# Mutational analysis of a nanobody against a TfoX N-terminal domain protein

The target is a TfoX N-terminal domain-containing protein from the bacterium *Bythopirellula*, and the sequence studied may represent one domain of it. TfoX proteins are best known as regulators of natural competence in bacteria. The binder is a nanobody, a single antibody domain that contacts its target mainly through three loops, CDR1 to CDR3.

Target sequence: MFGGVCFMANGNMCVGAWKGSLVVRLARKKHDETQSETHVRPMDITGKVMRGWALVESAGIKSGSVLKSWVHRAAKFAELLPAK

Starting nanobody sequence: QVQLQESGGGLVAAGGSLRLSCAASGNVSSIDVMGWYRQAPGKERELVASISSGGRTYYADSVKGRFTISRDNAKNTVYLAMASLKPEDTAVYYCAASVIKDFPPYFTSEEFYQYWGQGTQVTVSS

The two are predicted to dock like this:
Amino acid sequence: MFGGVCFMANGNMCVGAWKGSLVVRLARKKHDETQSETHVRPMDITGKVMRGWALVESAGIKSGSVLKSWVHRAAKFAELLPAK
Amino acid sequence: QVQLQESGGGLVAAGGSLRLSCAASGNVSSIDVMGWYRQAPGKERELVASISSGGRTYYADSVKGRFTISRDNAKNTVYLAMASLKPEDTAVYYCAASVIKDFPPYFTSEEFYQYWGQGTQVTVSS
């Protein structure tokens, strides 16, 4: 459980914790592909689906290696964004 | 619908202070976190500080110890007290508000904020 931890790359948010789930930022063009993965739900806490973003449910991050994989994917994407 | 109106920007010498205000009007019961973003020329817009209705705060590392965010819930107004100003603090400062309940102030992406002010210029001369 990430208890409110937020990971940044080049000043851009890449992962965060939300009510037991992991919030990840990935490529917008891969949104539908990511949403088809096990334990992934739409990031829609704003009232609209945020394309590119995903919520990974707690069941999908129980394994430390799976959790690290999600963090790595998000960090690689964030490195492509303009630095802040 | 929520409208945000900033005030308090201006020109100040390095080492000086300014206090920004942002008043919310309209459907103010729909918002929780309010915060300040800034955008310097040629740079991306960045979250400077944010505060929830319950008083939880976030500060960017670049402003910790120098800036203080505060909130008057009765007036639906958020303030940014800026001290020990440096030339690199020069930017347009934008007020923003989020409709997300229980929103973590440390969620720094602009996409989490639905309402934005027009911005107020802060210029710090050396």

Residues are numbered sequentially along each chain, not by an antibody scheme. All structures and binding effects described here are computed; none is measured.

The site on the target combines strand residues (Val15, Gly16, Ala17, Trp18, Val23 and Trp53) with loop residues (Phe7, Met8, Met13, Lys19, Met43, Ile45, Thr46, Met50 and Lys84). It is largely hydrophobic, with two exposed tryptophans, several methionines and lysines at its edge. In the starting model, CDR3 of the nanobody supplies most of the contacts, and framework residue Glu44 adds one near the target's Pro82 and Lys84.

Each mutant below is built on the incumbent, the best design so far, and compared with it. The starting nanobody is the first incumbent.

## 1. Ser109Pro

For binding to the target, Ser109Pro is predicted to be strongly detrimental, and the incumbent stands. Ser109 lies in CDR3, where its small side chain rests against the target's Trp53. With proline, the model offers no reliable placement of the nanobody, so no new contact can be described. Proline restricts the backbone, and the loop may not accommodate that here.

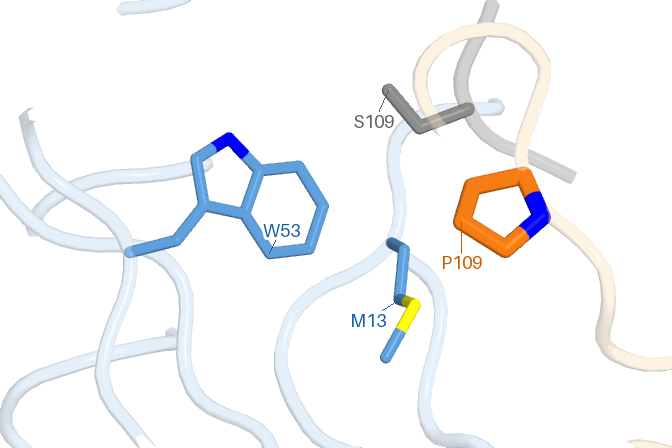
Close-up of Ser109Pro with target residues Met13 and Trp53; the old side chain is gray, the new one orange and the target blue. Each close-up shows one of several predicted models, with close polar atoms joined by dashes; a bond that most other predictions lack is treated as absent in the text.

## 2. Val99Ala

Val99Ala appears, in the prediction, to have no real effect on binding to the target, and the incumbent is kept. Val99 sits at the start of CDR3 and makes no lasting contact with the target; neither does the alanine that replaces it. The mutation only trims a hydrophobic side chain, so a neutral result is consistent with a position outside the direct interface.

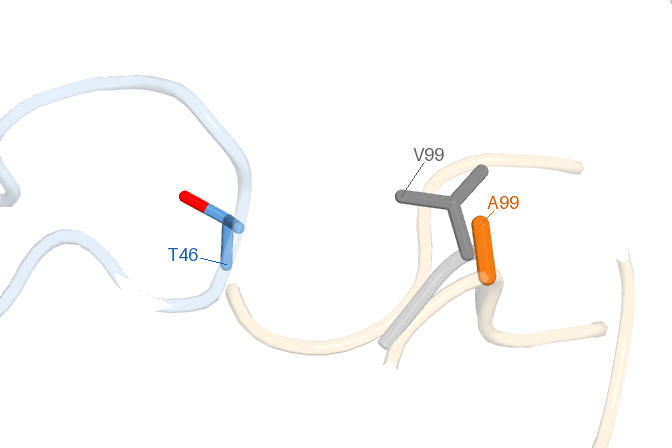
Close-up of Val99Ala with target residue Thr46.

## 3. Tyr106Phe

In the Tyr106Phe variant, predicted recognition of the target is much poorer than in the incumbent, which is retained. Tyr106, in CDR3, lies against the target's Cys6. The phenylalanine mutant has no dependable modelled pose. The two side chains differ only by a hydroxyl group, so its loss is the likely cause, although the contact with Cys6 does not show what the hydroxyl contributes.

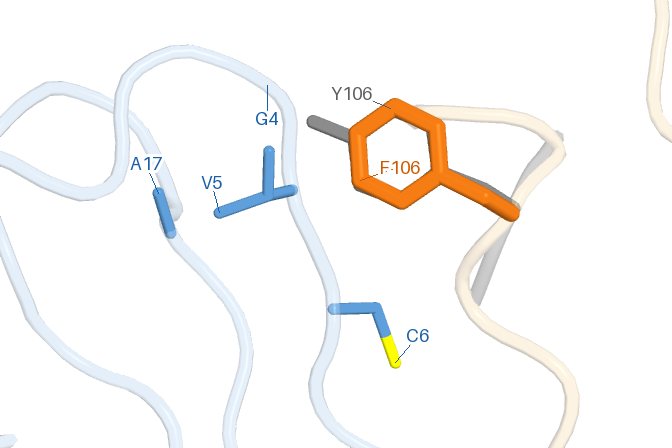
Close-up of Tyr106Phe with target residues Gly4, Val5, Cys6 and Ala17.

## 4. Pro104Asp

The reading of Pro104Asp is a probable large loss in predicted affinity, and the incumbent remains in place. Pro104 is a CDR3 residue whose nonpolar ring sits against the target's Trp18. Once aspartate takes its place, the model cannot position the binder with any certainty. A charged carboxylate is a poor substitute for a nonpolar ring beside tryptophan, which probably explains the loss.

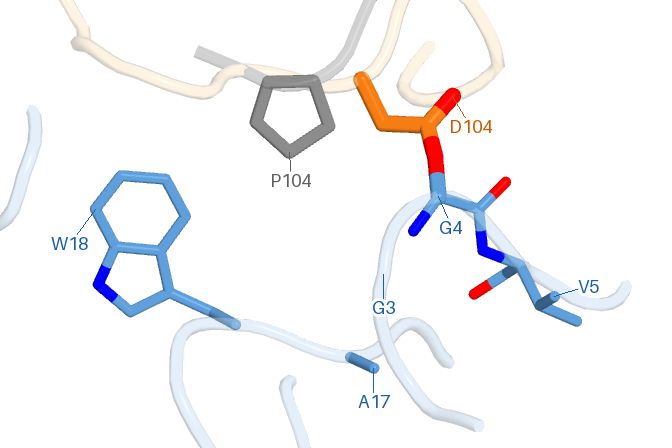
Close-up of Pro104Asp with target residues Gly3, Gly4, Val5, Ala17 and Trp18.

## 5. Phe112Gln

Phe112Gln yields a binder that, compared to the incumbent, is expected to grip the target far less firmly; the incumbent is unchanged. Phe112, late in CDR3, fills a hydrophobic area formed by the target's Met13, Met43, Met50 and Trp53. The glutamine mutant has no trustworthy complex. Its polar amide is probably ill suited to surroundings made of methionine and tryptophan.

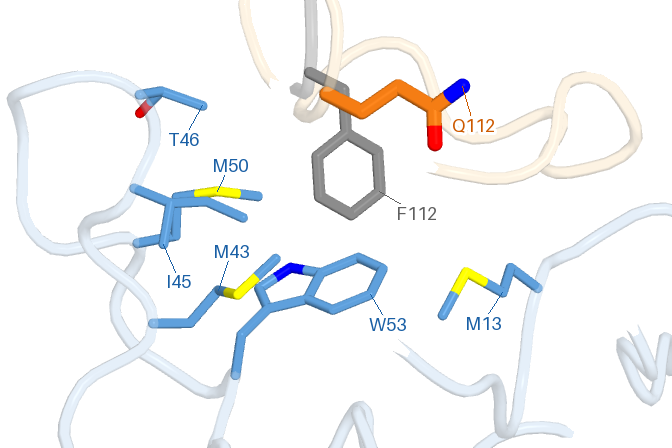
Close-up of Phe112Gln with target residues Met13, Met43, Ile45, Thr46, Met50 and Trp53.

## 6. Asp102Glu

For binding to the target, Asp102Glu is predicted to be neutral, so the incumbent carries on. Asp102, in CDR3, forms a salt bridge with the target's Lys19, and the glutamate in the mutant forms the same one. The side chain is one carbon longer but keeps its negative charge, which is presumably the feature that matters opposite a lysine.

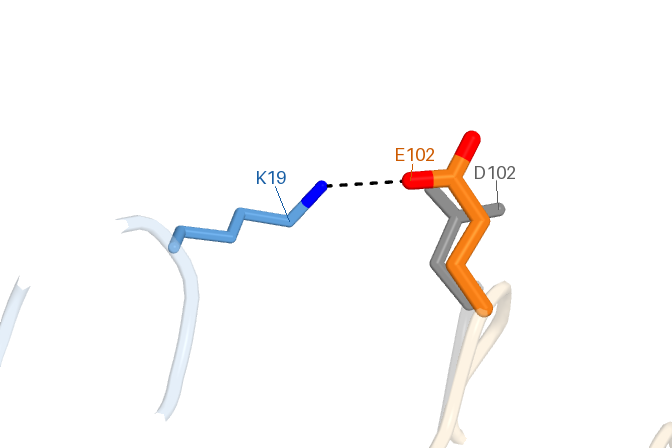
Close-up of Asp102Glu with target residue Lys19.

## 7. Glu111Gln

Glu111Gln appears to impair predicted binding to the target, and the incumbent is not replaced. Glu111, in CDR3, lies against Met50 of the target and hydrogen-bonds to Trp53. Glutamine keeps the hydrogen bond but loses the contact with Met50. As the two side chains are nearly the same size, the missing negative charge is the likeliest reason for the loss.

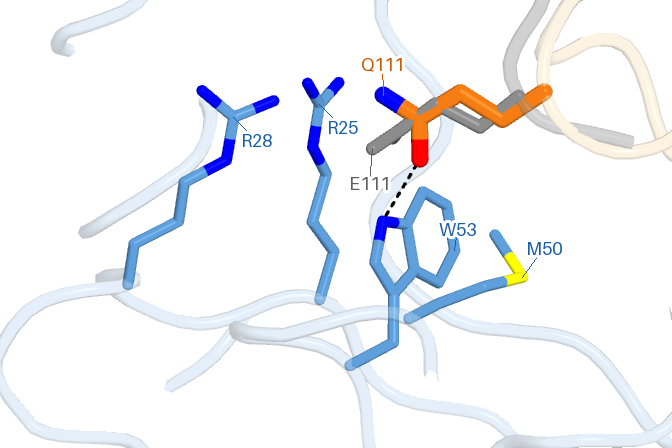
Close-up of Glu111Gln with target residues Arg25, Arg28, Met50 and Trp53.

## 8. Phe107Ser

In the Phe107Ser variant, predicted recognition of the target is far poorer than in the incumbent, which stays. Phe107 is the most broadly engaged CDR3 residue, its ring covering the target's Met13, Gly16, Ala17, Trp18 and Val23. No convincing pose is obtained with serine. Its side chain is small and polar, and probably cannot fill the space that the aromatic ring occupies.

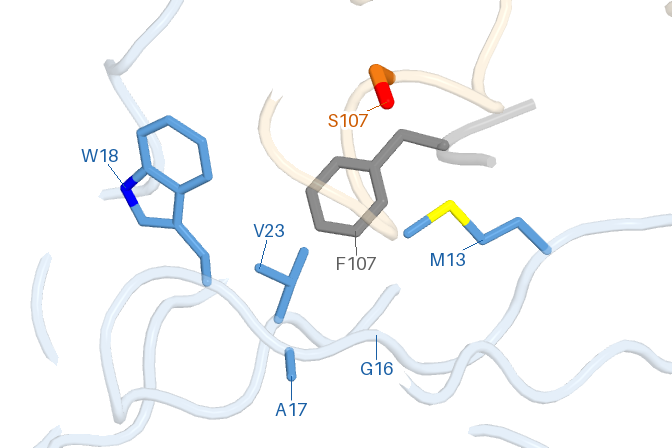
Close-up of Phe107Ser, laid onto the earlier design's pose, with target residues Met13, Gly16, Ala17, Trp18 and Val23.

## 9. Asp102Tyr

The reading of Asp102Tyr is a probable large loss in predicted affinity, and the incumbent holds. This is the CDR3 position that pairs with the target's Lys19 and that accepts glutamate. Tyrosine leaves the model without a credible arrangement of the two proteins. It carries no negative charge and so cannot form the salt bridge, which fits both results at this position.

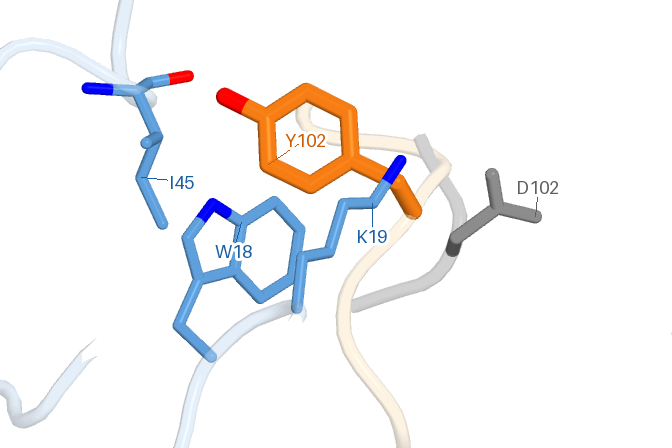
Close-up of Asp102Tyr, laid onto the earlier design's pose, with target residues Trp18, Lys19 and Ile45.

## 10. Tyr106Val

Tyr106Val yields a binder that, compared to the incumbent, is predicted to grip the target less firmly, and the incumbent persists. Valine still touches the target's Cys6, as tyrosine does. Elsewhere in CDR3, however, Asp102 loses its salt bridge with Lys19 and Phe107 loses its contact with Ala17. Like phenylalanine, valine lacks the tyrosine hydroxyl. Yet the predicted loss is milder than with phenylalanine, a difference the contacts do not explain.

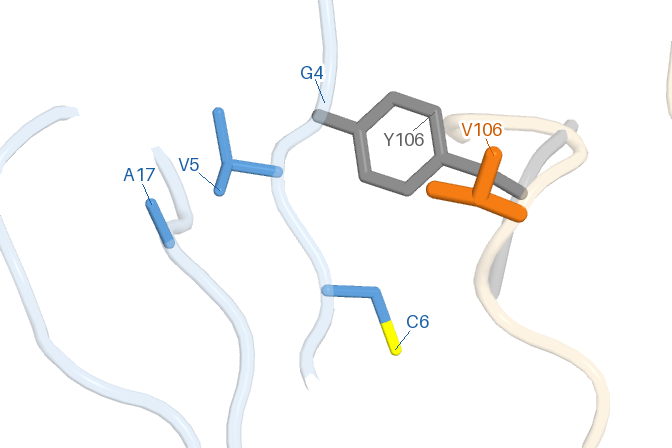
Close-up of Tyr106Val with target residues Gly4, Val5, Cys6 and Ala17.

## 11. Glu111Ile

For binding to the target, Glu111Ile is predicted to be severely detrimental, and the incumbent is unaltered. In place of the glutamate that meets Met50 and Trp53 of the target, isoleucine gives no pose that can be relied on. Its side chain has neither the charge that glutamine also lacks nor the hydrogen bond that glutamine preserves, which may be why it fares worse than glutamine.

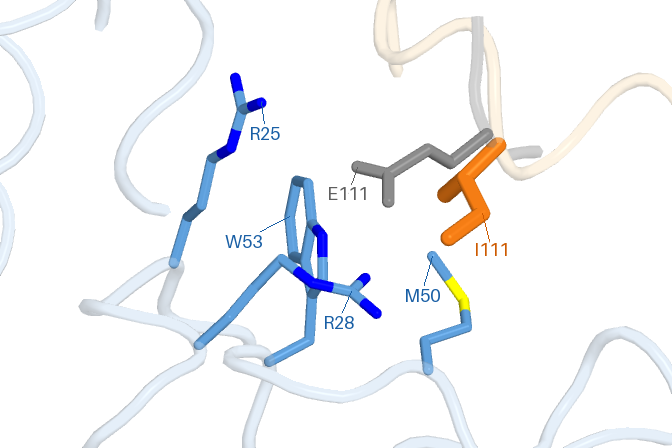
Close-up of Glu111Ile, laid onto the earlier design's pose, with target residues Arg25, Arg28, Met50 and Trp53.

## 12. Phe112Ile

Phe112Ile appears to impair predicted binding to the target, and the incumbent is kept. Isoleucine holds on to Trp53 but gives up the target's Met13, Met43 and Met50. The whole pose shifts: the backbone of Lys101 gains a hydrogen bond to Trp18, and Phe103 now meets Trp18 and Val23, while Glu44 leaves Lys84 and Phe107 leaves Ala17 and Trp18. Isoleucine is hydrophobic but smaller than phenylalanine, so it probably covers too little of the site.

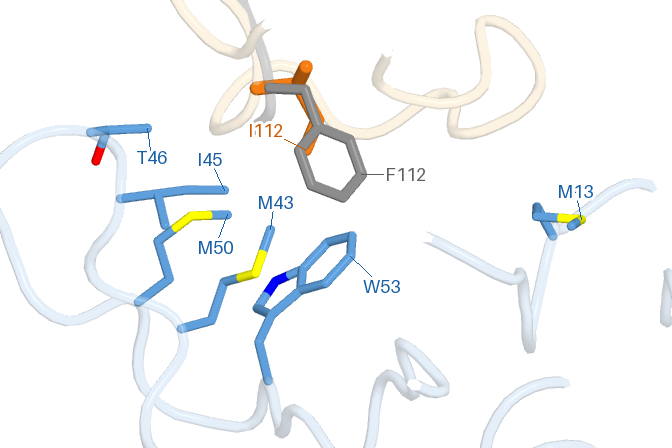
Close-up of Phe112Ile with target residues Met13, Met43, Ile45, Thr46, Met50 and Trp53.

## 13. Phe103Leu

In the Phe103Leu variant, predicted recognition of the target is improved over the incumbent, and this mutant becomes the new incumbent. Phe103, in CDR3, only grazes the target's Trp18. Leucine makes a similarly light contact with Trp18 and adds one with Ile45. A compact aliphatic side chain may suit this spot better than a ring, though such slight contacts explain the gain only in part.

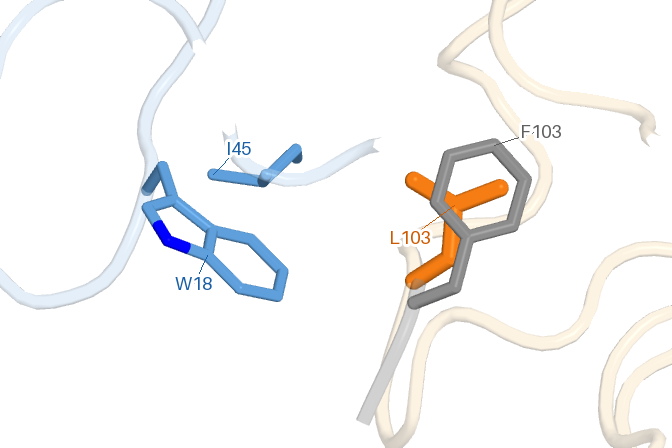
Close-up of Phe103Leu with target residues Trp18 and Ile45.

## 14. Gln114Asn

The reading of Gln114Asn, built on the Leu103 design, is a probable loss in predicted affinity; the Leu103 design remains the incumbent. Gln114, near the end of CDR3, has a marginal contact with the target's Thr46. The asparagine side chain hydrogen-bonds to the backbone of Thr46, the backbone of the binder's Arg45 gains a hydrogen bond to Lys84, and Glu111 gains contact with Trp53. Against this, Phe112 loses its contact with Ile45. That lost hydrophobic contact may outweigh the polar gains, but the contacts do not settle the matter.

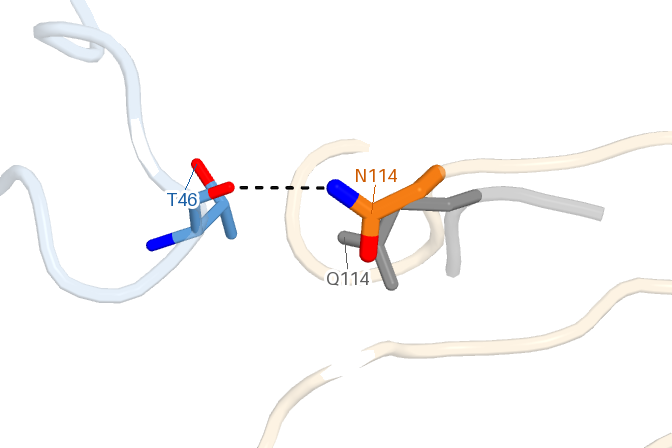
Close-up of Gln114Asn with target residue Thr46.

## 15. Ser109Pro

Ser109Pro, now in the presence of Leu103, yields a binder that, compared to the incumbent, is predicted to grip the target more firmly. It becomes the new incumbent. Proline touches the target's Met13 as well as Trp53, where serine meets Trp53 alone. In exchange, the binder's Glu46 leaves Lys84, and Phe112 leaves Met13 and Trp53. The nonpolar ring probably suits these two hydrophobic residues. The same mutation fails with Phe103, so its effect seems to depend on residue 103, although the contacts do not show how.

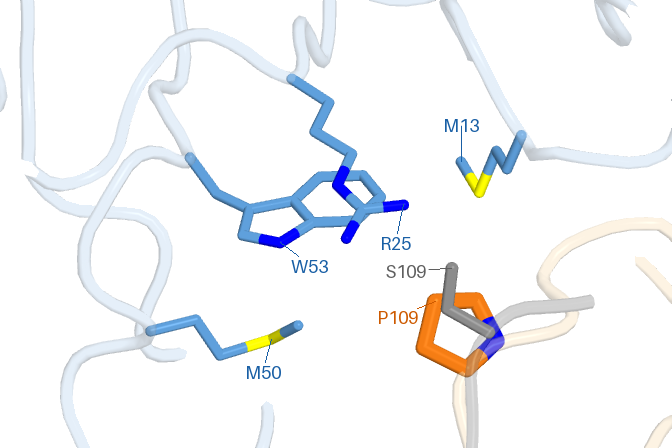
Close-up of Ser109Pro with target residues Met13, Arg25, Met50 and Trp53.

## 16. Tyr58Lys

For binding to the target, Tyr58Lys is predicted to be strongly detrimental, and the design carrying Leu103 and Pro109 remains the incumbent. Tyr58, in CDR2, brushes the target's Met8, and so does the lysine. Phe112 even regains contact with Trp53. The contacts therefore do not account for the size of the loss; replacing a neutral aromatic ring with a positive charge may be unfavorable here.

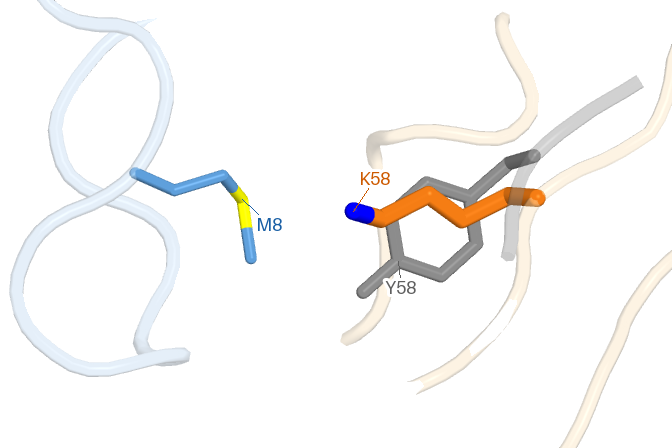
Close-up of Tyr58Lys with target residue Met8.

## The best design

The best design carries two mutations relative to the starting nanobody, Phe103Leu and Ser109Pro, and its predicted binding is far better than that of the start.

Final nanobody sequence: QVQLQESGGGLVAAGGSLRLSCAASGNVSSIDVMGWYRQAPGKERELVASISSGGRTYYADSVKGRFTISRDNAKNTVYLAMASLKPEDTAVYYCAASVIKDLPPYFTPEEFYQYWGQGTQVTVSS

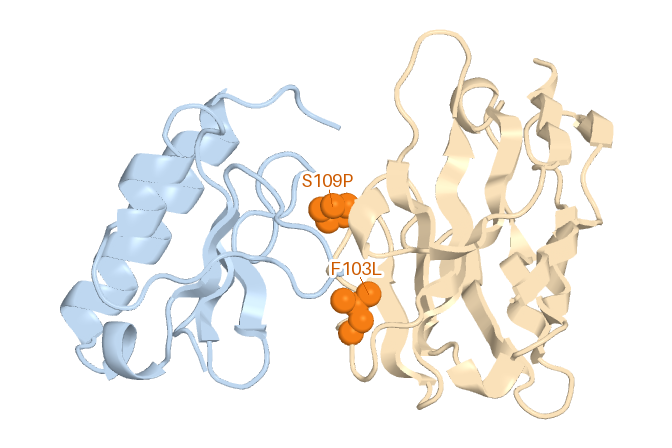
The whole final complex, with the target pale blue, the binder pale orange and the side chains that differ from the start shown as orange spheres.

## What this target wants from a binder

The predictions favor a CDR3 that lays hydrophobic side chains across the target's tryptophans and methionines and places a negative charge at its lysine edge.

Positions 107 and 112 call for large aromatic residues. In the final model, Phe107 covers Met13, Gly16, Trp18 and Val23, while Phe112 meets Met43, Ile45, Thr46 and Met50. Serine at 107 and glutamine at 112 are predicted to be very costly, and isoleucine at 112 is still a loss. Pro104 and Ile100 complete the hydrophobic contact around Trp18; aspartate at 104 is best avoided, while position 100 is untested.

Position 102 needs a negative charge to pair with Lys19: aspartate and glutamate are predicted to serve equally well, and tyrosine does not. Position 111 favors glutamate over both glutamine and isoleucine, even though its hydrogen bond to Trp53 is absent from the final model. Position 106 favors tyrosine, whose side chain hydrogen-bonds to the backbone of Ala17 in the final complex; neither phenylalanine nor valine can replace that bond.

Leucine is preferred to phenylalanine at position 103. Proline at 109 is favorable alongside Leu103 but not alongside Phe103, so it is best treated as one half of a pair. Lysine at 58 and asparagine at 114 are best avoided, though the reasons remain uncertain. Position 99 tolerates alanine and appears to offer little leverage over binding.